Target, a ParB/Sulfiredoxin domain-containing protein from Actinomycetota: MDDQGRFGLETALAAAERDELAVWVGDFLASAGSDNEVLGAALAQRPHWWVGPLELELSDLERLAGPEDDALCAVDDEEWEDDIDSMEDSLGDGWAPPPLLVQYDGGRLLLQDGNHRYEAMVRAGERRGWGIVYFDVEADRDRFVADHGVSGHVPTNG

Starting binder, a nanobody: QVQLVESGGGLAKPGGSLRLSCVATGTSVRFRRAGWYRQAPGKDRELVAEISVSGSTNYADSVKGRFTISRDDAKNAVYLQMSDLKSEDTAVYYCNIPRLRIAGSSSDDDDYWGQGTRVTVSS

In silico complex, binder last:
């Protein structure tokens, strides 16, 4: 199974049901589909609390700026646009992208991984997308679950 | 249990103003997407105004410049300030706070909705 088949909504859901979202996310961030080893290493340094996959309003996410605002990223603008165009075409063909990775920070929802997928979904006219939300504090995860009336499995490992 | 209770509706003259309130219990409005919808007799429910998690606002074209949505964390409330009212604004107004759906859960869970407050604009 290639990385596309390893990392999607269904495999993320299965991981959540086994309380293994932290492992799934770590593996995804190290994969060719994400290639975000810096975030993966940062997350591995301490426990986090997880909720998801959740259906999120894309406009509720605070996005890191695109290529022109990313001080550490030197991504070529044409390569960025080609990647987005390719993903947008795949969405039109029924592709279900891997969930976005979102950090909860004091009530804000910060997009931490999935900038290309986010942009492709917005360009395709999607209002909503799947995301996995992580918390630095267990009490914040618990309050979030209670406040939003989240049903289903809520991971217990932190 | 979550409840949303609207108030502030009533009769208004054209050009008048009303302020609708939606008080939530059992959930927080802080850092929550919330909206006001309306339904006129014989028509579908339509979005009037919404405020996102970050505080960004969106309005139906028919109310832009006349209506303002806001959120008050201290009172756990969402407001709709309505100005320059027109007969076309006559409707029942509903407060909405979306629920978040987790994958694999029942899709039967609806958003939180209030019971509605009636606004009538007539001469």
């Amino acid at each position: 199974m290639d990385d596309q088949g390893r990392f999607g909504l269904e495999t993320a859901l299965a991981a959540a049901e086994r309380d293994e979202l932290a492992v799934w996310v770590g593996d995804f961030l190290a994969s060719a589909g994400s290639d975000n080893e810096v975030l993966g290493a940062a997350l591995a340094q301490r426990p986090h609390w997880w909720v998801g996959p959740l259906e999120l309003e894309l406009s509720d996410l605070e996005r890191l700026a695109g290529p022109e605002d990313d001080a550490l990223c030197a991504v070529d603008d044409e390569e960025w646009e080609d990647d987005i165009d390719s993903m947008e075409d795949s969405l039109g063909d029924g592709w279900a992208p891997p969930p976005l990775l979102v950090q909860y920070d004091g009530g804000r929802l910060l997009l931490q991984d999935g900038n290309h997928r986010y942009e492709a979904m917005v360009r395709a006219g999607e209002r909503r997308g799947w995301g996995i939300v992580y918390f630095d504090v267990e009490a914040d995860r618990d309050r979030f679950v209670a406040d939003h009336g989240v049903s289903g499995h809520v991971p217990t490992n932190g | 249990q979550v409840q949303l209770v609207e108030s502030g509706g009533g009769l208004a003259k054209p050009g008048g103003s009303l302020r609708l309130s939606c008080v939530a219990t059992g959930t927080s409005v802080r850092f929550r997407r919330a909206g006001w919808y309306r339904q006129a007799p014989g028509k579908d429910r339509e979005l009037v105004a919404e405020i996102s998690v970050s505080g960004s606002t969106n309005y139906a074209d028919s109310v832009k410049g006349r209506f303002t949505i806001s959120r008050d964390d201290a009172k756990n409330a969402v407001y709709l300030q309505m100005s320059d009212l027109k007969s076309e604004d006559t409707a029942v107004y509903y407060c909405n706070i979306p629920r978040l759906r987790i994958a694999g859960s029942s899709s039967d869970d609806d958003d939180y909705w209030g019971q509605g407050t009636r606004v009538t604009v007539s001469s």

The site combines a hydrophobic patch (target Leu54, Leu56, Phe144 and Val150) with acidic residues such as Glu55, Asp60 and Asp147. The binder's CDR3 loop lies across the patch, with CDR1 and CDR2 alongside. Numbering is sequential along each chain, not by an antibody scheme.

Every complex here is modeled, and every binding outcome is a prediction rather than a measurement. Each design mutates the incumbent, the best binder so far.

## Design 1: position 100

Could mutating leucine 100 to phenylalanine strengthen binding?

Prediction: No, it likely weakens binding greatly.

In CDR3, Leu100 nestles against target Leu54, Leu56, Phe144 and His148. Phenylalanine keeps these neighbors and adds Val150, so lost contacts don't explain the drop. A rigid ring may fit this space poorly.

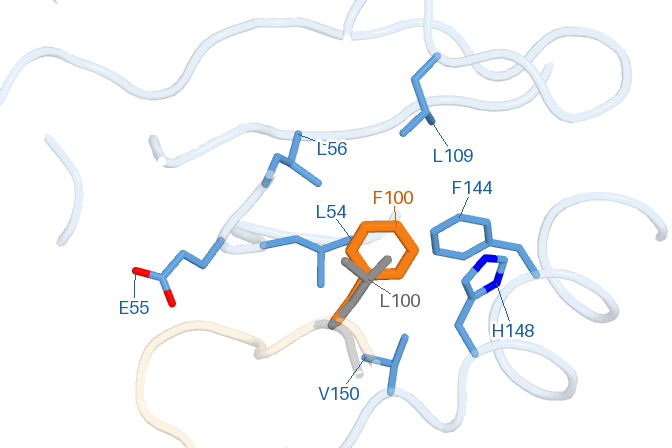
Leucine 100 to phenylalanine near target Leu54, Leu56, Phe144 and His148, with the old side chain gray, the new one orange and target residues blue. Only one of the repeated predictions is pictured each time, with dashes for its possible hydrogen bonds; the discussion ignores those that don't recur across predictions.

## Design 2: positions 52 and 102

With serine 52 to threonine and isoleucine 102 to leucine, is binding stronger or weaker?

Prediction: Stronger.

CDR3's Leu102 keeps isoleucine's contacts with target Gly52, Leu54 and Val150 and adds Gly152. In CDR2, residue 52 only grazes target Ser59 and Asp60 either way, while binder Ser54 now meets target Glu62. Neither mutation can take sole credit, and both join the incumbent.

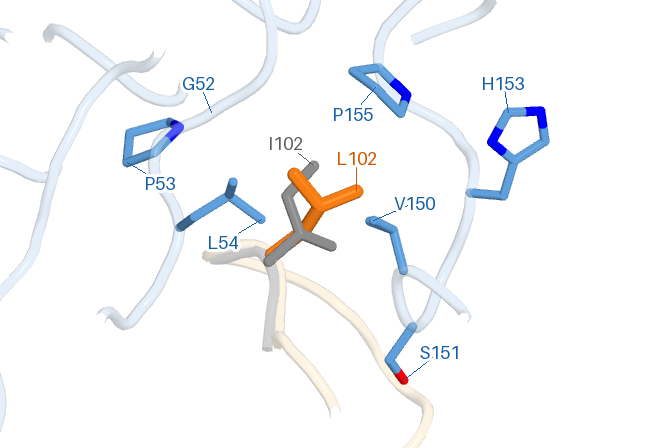
Isoleucine 102 to leucine near target Gly52, Leu54 and Val150.

## Design 3: position 33

Does arginine 33 to lysine make a tighter or a looser binder?

Prediction: Much looser.

CDR1's Arg33 rests against target Glu57, hydrogen-bonds to Ser59 and forms a salt bridge with Asp60. With lysine, the complex cannot be modeled reliably. Charge alone seems insufficient: arginine's broad guanidinium group can engage several partners at once.

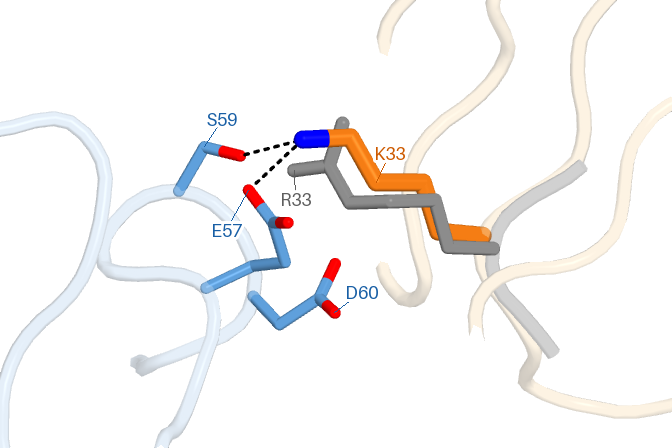
Arginine 33 to lysine near target Glu57, Ser59 and Asp60.

## Design 4: position 54

Might serine 54 to asparagine be expected to weaken binding?

Prediction: No; it should bind better.

This CDR2 residue trades a contact with target Glu62 for a hydrogen bond to the backbone of Asp60. Asparagine's longer amide side chain plausibly supplies the reach. Asn54 joins Thr52 and Leu102 in the incumbent.

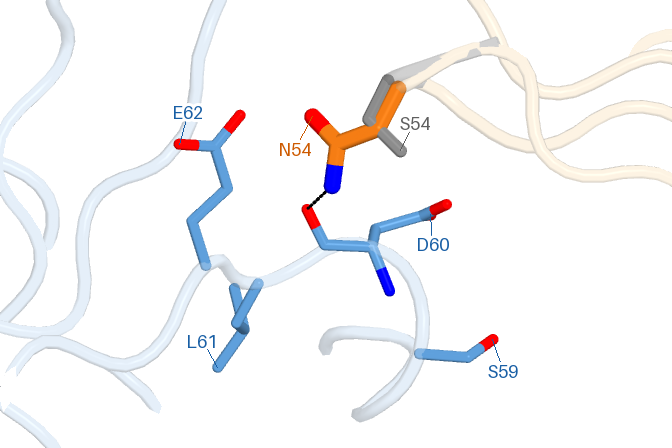
Serine 54 to asparagine near target Asp60 and Glu62.

## Design 5: positions 53 and 102

What is the binding outcome of valine 53 to isoleucine with leucine 102 to valine?

Prediction: A reduction.

CDR2's Ile53 keeps valine's hold on target Asp60 and adds Leu109. The shorter Val102 loses target Gly52 and Gly152, and binder Leu100 parts from target Leu54. Thinner CDR3 packing may be responsible, though the mutations aren't tested separately.

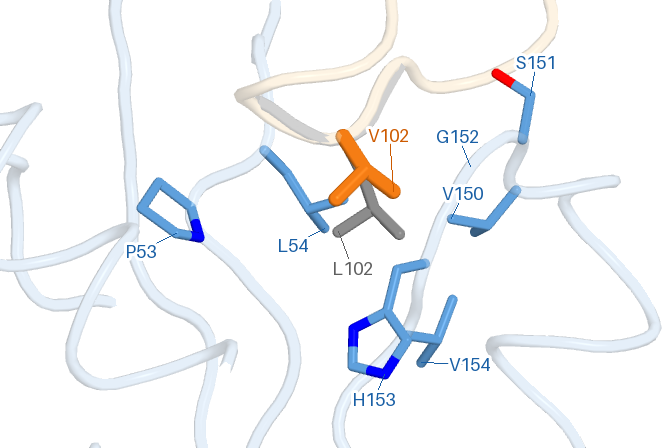
Leucine 102 to valine near target Leu54, Val150 and Gly152.

## Design 6: positions 28 and 102

Could serine 28 to glycine with leucine 102 to tyrosine boost binding?

Prediction: No, binding likely falls sharply.

CDR1's residue 28 is peripheral in both forms. Tyr102 reaches target Leu13, Pro53 and His153 and hydrogen-bonds to Glu17, but leaves Val150 and Gly152. Binder Leu100 again loses target Leu54. The ring may disturb the patch, or glycine may loosen CDR1.

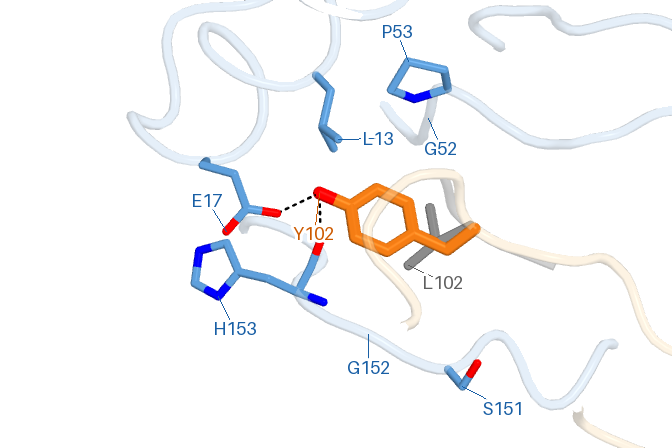
Leucine 102 to tyrosine near target Leu13, Glu17 and His153.

## Design 7: positions 31 and 33

With phenylalanine 31 to serine and arginine 33 to alanine, is binding stronger or weaker?

Prediction: Far weaker.

In CDR1, Phe31 lies against target Gly106 and Gly107, where the lack of side chains lets a ring approach the backbone. Serine gives that up, and Ala33 makes no lasting contact. Binder Val53 also loses its hydrogen bond to target Asp60. Either truncation could contribute.

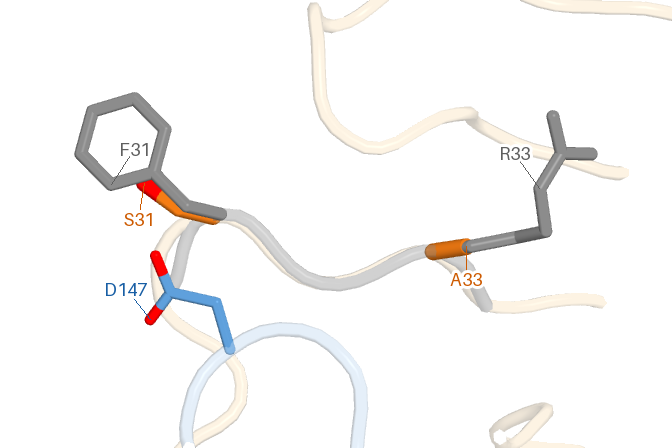
Phenylalanine 31 to serine and arginine 33 to alanine with target Asp147, the old binder overlaid on the new pose.

## Design 8: positions 33 and 102

Does arginine 33 to glycine with leucine 102 to isoleucine make a tighter or a looser binder?

Prediction: Much looser.

No dependable binding arrangement emerges. Isoleucine already sits against the target in the starting design, so suspicion falls on glycine, which cannot replace arginine's bonds to target Ser59 and Asp60.

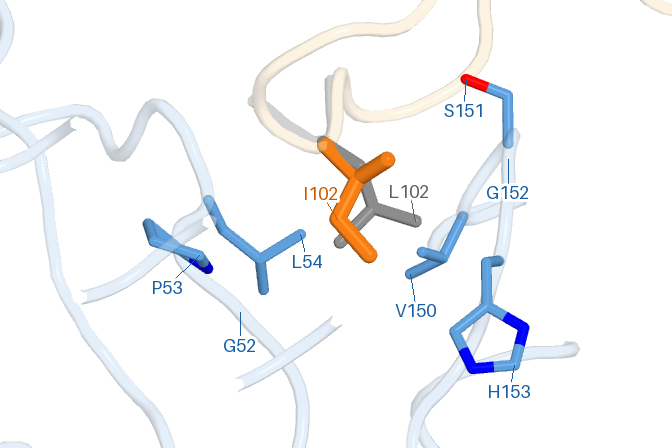
Leucine 102 to isoleucine near target Gly52, Leu54 and Val150.

## Design 9: position 104

Might glycine 104 to lysine be expected to weaken binding?

Prediction: Yes, much poorer binding is expected.

CDR3's Gly104 only brushes target Leu13. Lysine presses against it, while binder Arg99 stops packing against target Gly149. These small shifts hardly explain the drop; perhaps the loop needs glycine's flexibility.

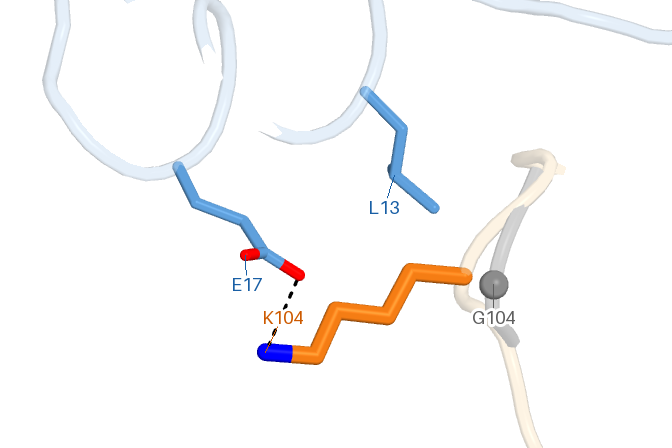
Glycine 104 to lysine near target Leu13 and Glu17.

## Design 10: positions 28 and 52

What is the binding outcome of serine 28 to phenylalanine with threonine 52 to alanine?

Prediction: A large reduction.

Both positions have little target contact before or after, yet CDR1 rearranges. Binder Thr27 loses its hydrogen bond to target Asp147's backbone, and binder Phe31 leaves target Gly106 and Gly107, as binder Arg32 gains Gly107 and Leu109. Either mutation may act by altering loop shape.

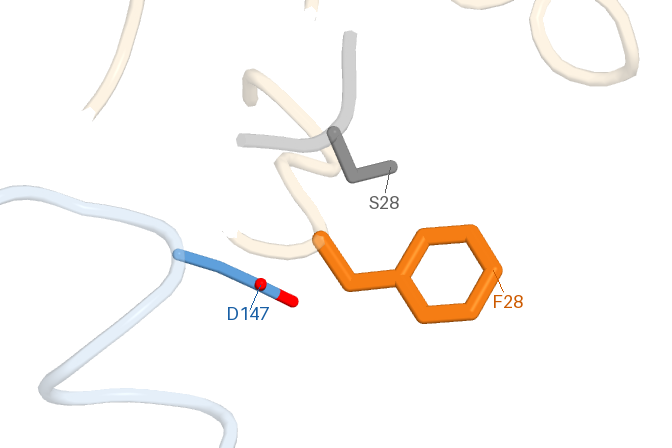
Serine 28 to phenylalanine with target Asp147, the old binder overlaid on the new pose.

## Design 11: position 100

Could leucine 100 to methionine strengthen binding?

Prediction: No, it likely reduces binding.

Methionine keeps leucine's neighbors and adds a backbone hydrogen bond with target His148, so the contacts leave the loss unexplained. Its flexible chain may adapt better than phenylalanine's ring while filling the space less snugly than leucine.

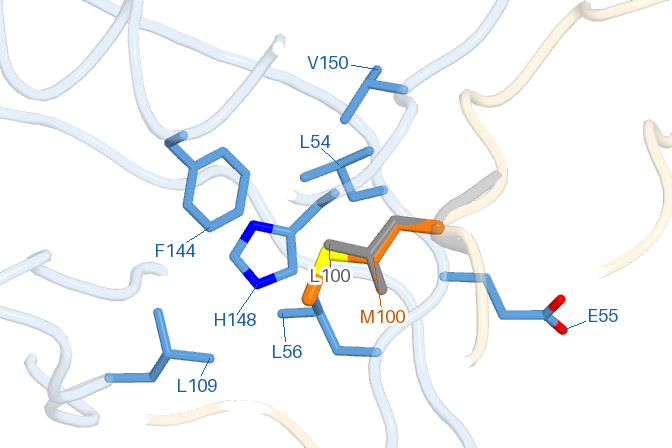
Leucine 100 to methionine near target Leu54, Leu56, Phe144 and His148.

## Design 12: positions 31 and 102

With phenylalanine 31 to leucine and leucine 102 to tyrosine, is binding stronger or weaker?

Prediction: Weaker.

Leu31 holds target Gly107 but loses Gly106, whose backbone now hydrogen-bonds to binder Arg30. Tyr102 again gains target Glu17 and leaves Val150, and binder Leu100 loses target Leu54. Both tyrosine designs fall behind, although neither isolates that mutation.

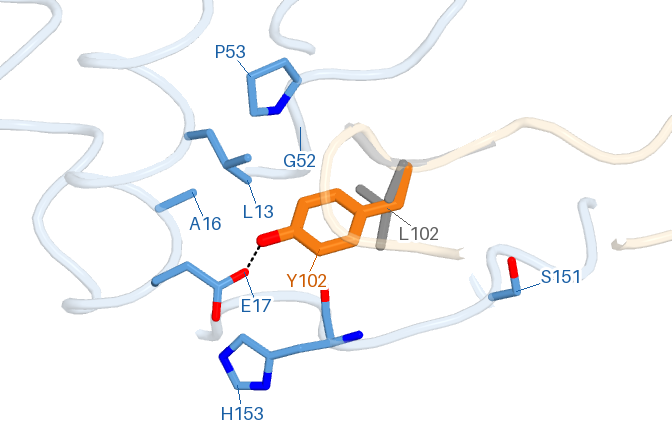
Leucine 102 to tyrosine near target Leu13, Glu17 and Pro53.

## Design 13: position 53

Does valine 53 to serine make a tighter or a looser binder?

Prediction: Much looser.

Serine still hydrogen-bonds to target Asp60 but lacks valine's packing against it. In CDR1, Arg33 loses its bond to target Ser59, and Arg32 its bond to target Asp147's backbone. Valine's nonpolar bulk may brace this network.

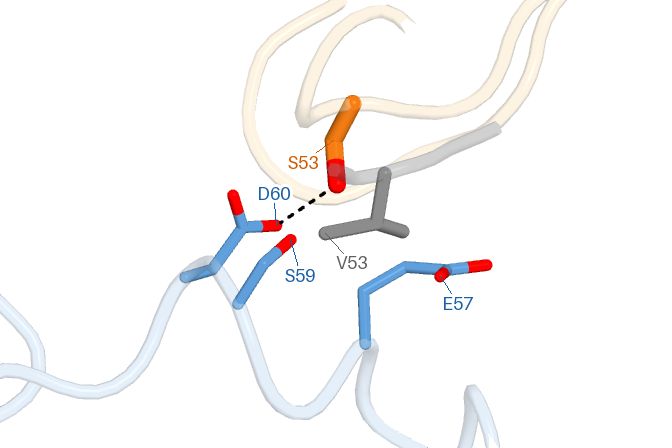
Valine 53 to serine near target Glu57, Ser59 and Asp60, the old binder overlaid on the new pose.

## Design 14: position 100

Might leucine 100 to histidine be expected to weaken binding?

Prediction: Yes, and by a wide margin.

The modeled complex is too uncertain to assign contacts. A polar ring probably suits the oily surroundings of target Leu54, Leu56 and Phe144 poorly.

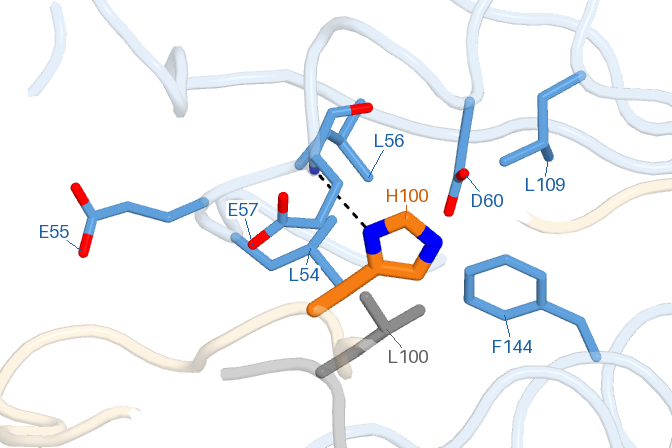
Leucine 100 to histidine near target Leu54, Leu56 and Phe144.

## Design 15: positions 54 and 101

What is the binding outcome of asparagine 54 to glycine with arginine 101 to glutamine?

Prediction: A reduction.

Gly54 gives up the hydrogen bond to target Asp60. CDR3's Gln101 keeps its backbone pairing with target Glu55 but loses arginine's salt bridge to that residue and its contact with Trp130. Both losses may count.

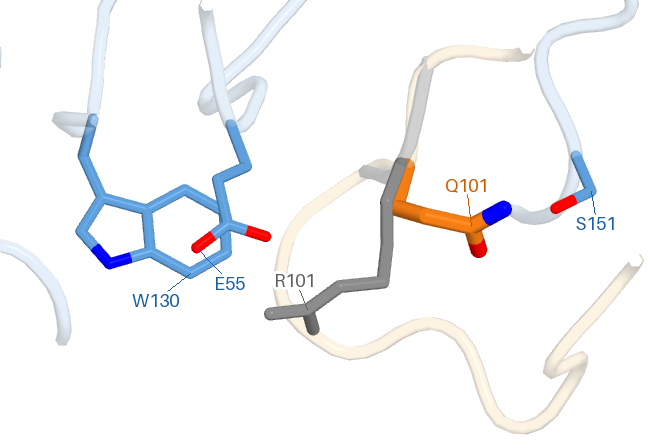
Arginine 101 to glutamine near target Glu55 and Trp130.

## What this target wants

Design 4 is the best overall, carrying serine 52 to threonine, serine 54 to asparagine and isoleucine 102 to leucine. Its interface is confidently modeled, and it is predicted to bind far better than the starting design.

Final sequence: QVQLVESGGGLAKPGGSLRLSCVATGTSVRFRRAGWYRQAPGKDRELVAEITVNGSTNYADSVKGRFTISRDDAKNAVYLQMSDLKSEDTAVYYCNIPRLRLAGSSSDDDDYWGQGTRVTVSS

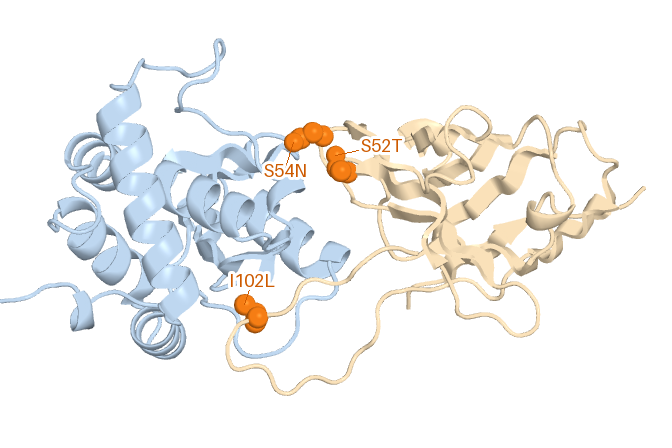
The final complex, with the target pale blue, the binder pale orange and the mutated side chains as orange spheres.

On the hydrophobic patch, the predictions favor leucine at binder positions 100 and 102, though 102 is only ever changed alongside another position. Binder Arg101 and Ala103 pair their backbones with target Glu55 and Pro53, and the arginine adds a salt bridge.

Around target Asp60, they favor arginine at 33, a compact nonpolar valine at 53 and a hydrogen-bonding asparagine at 54. Binder Phe31 covers target Gly106 and Gly107, while binder Thr27, Arg32 and Arg99, never mutated here, bond to target residues 147 to 149.

The predictions argue against rings at 100, any tested replacement for Arg33, serine at 53 and lysine at 104. Extra contacts alone are a poor guide, since several designs gain them and are still predicted to bind more weakly.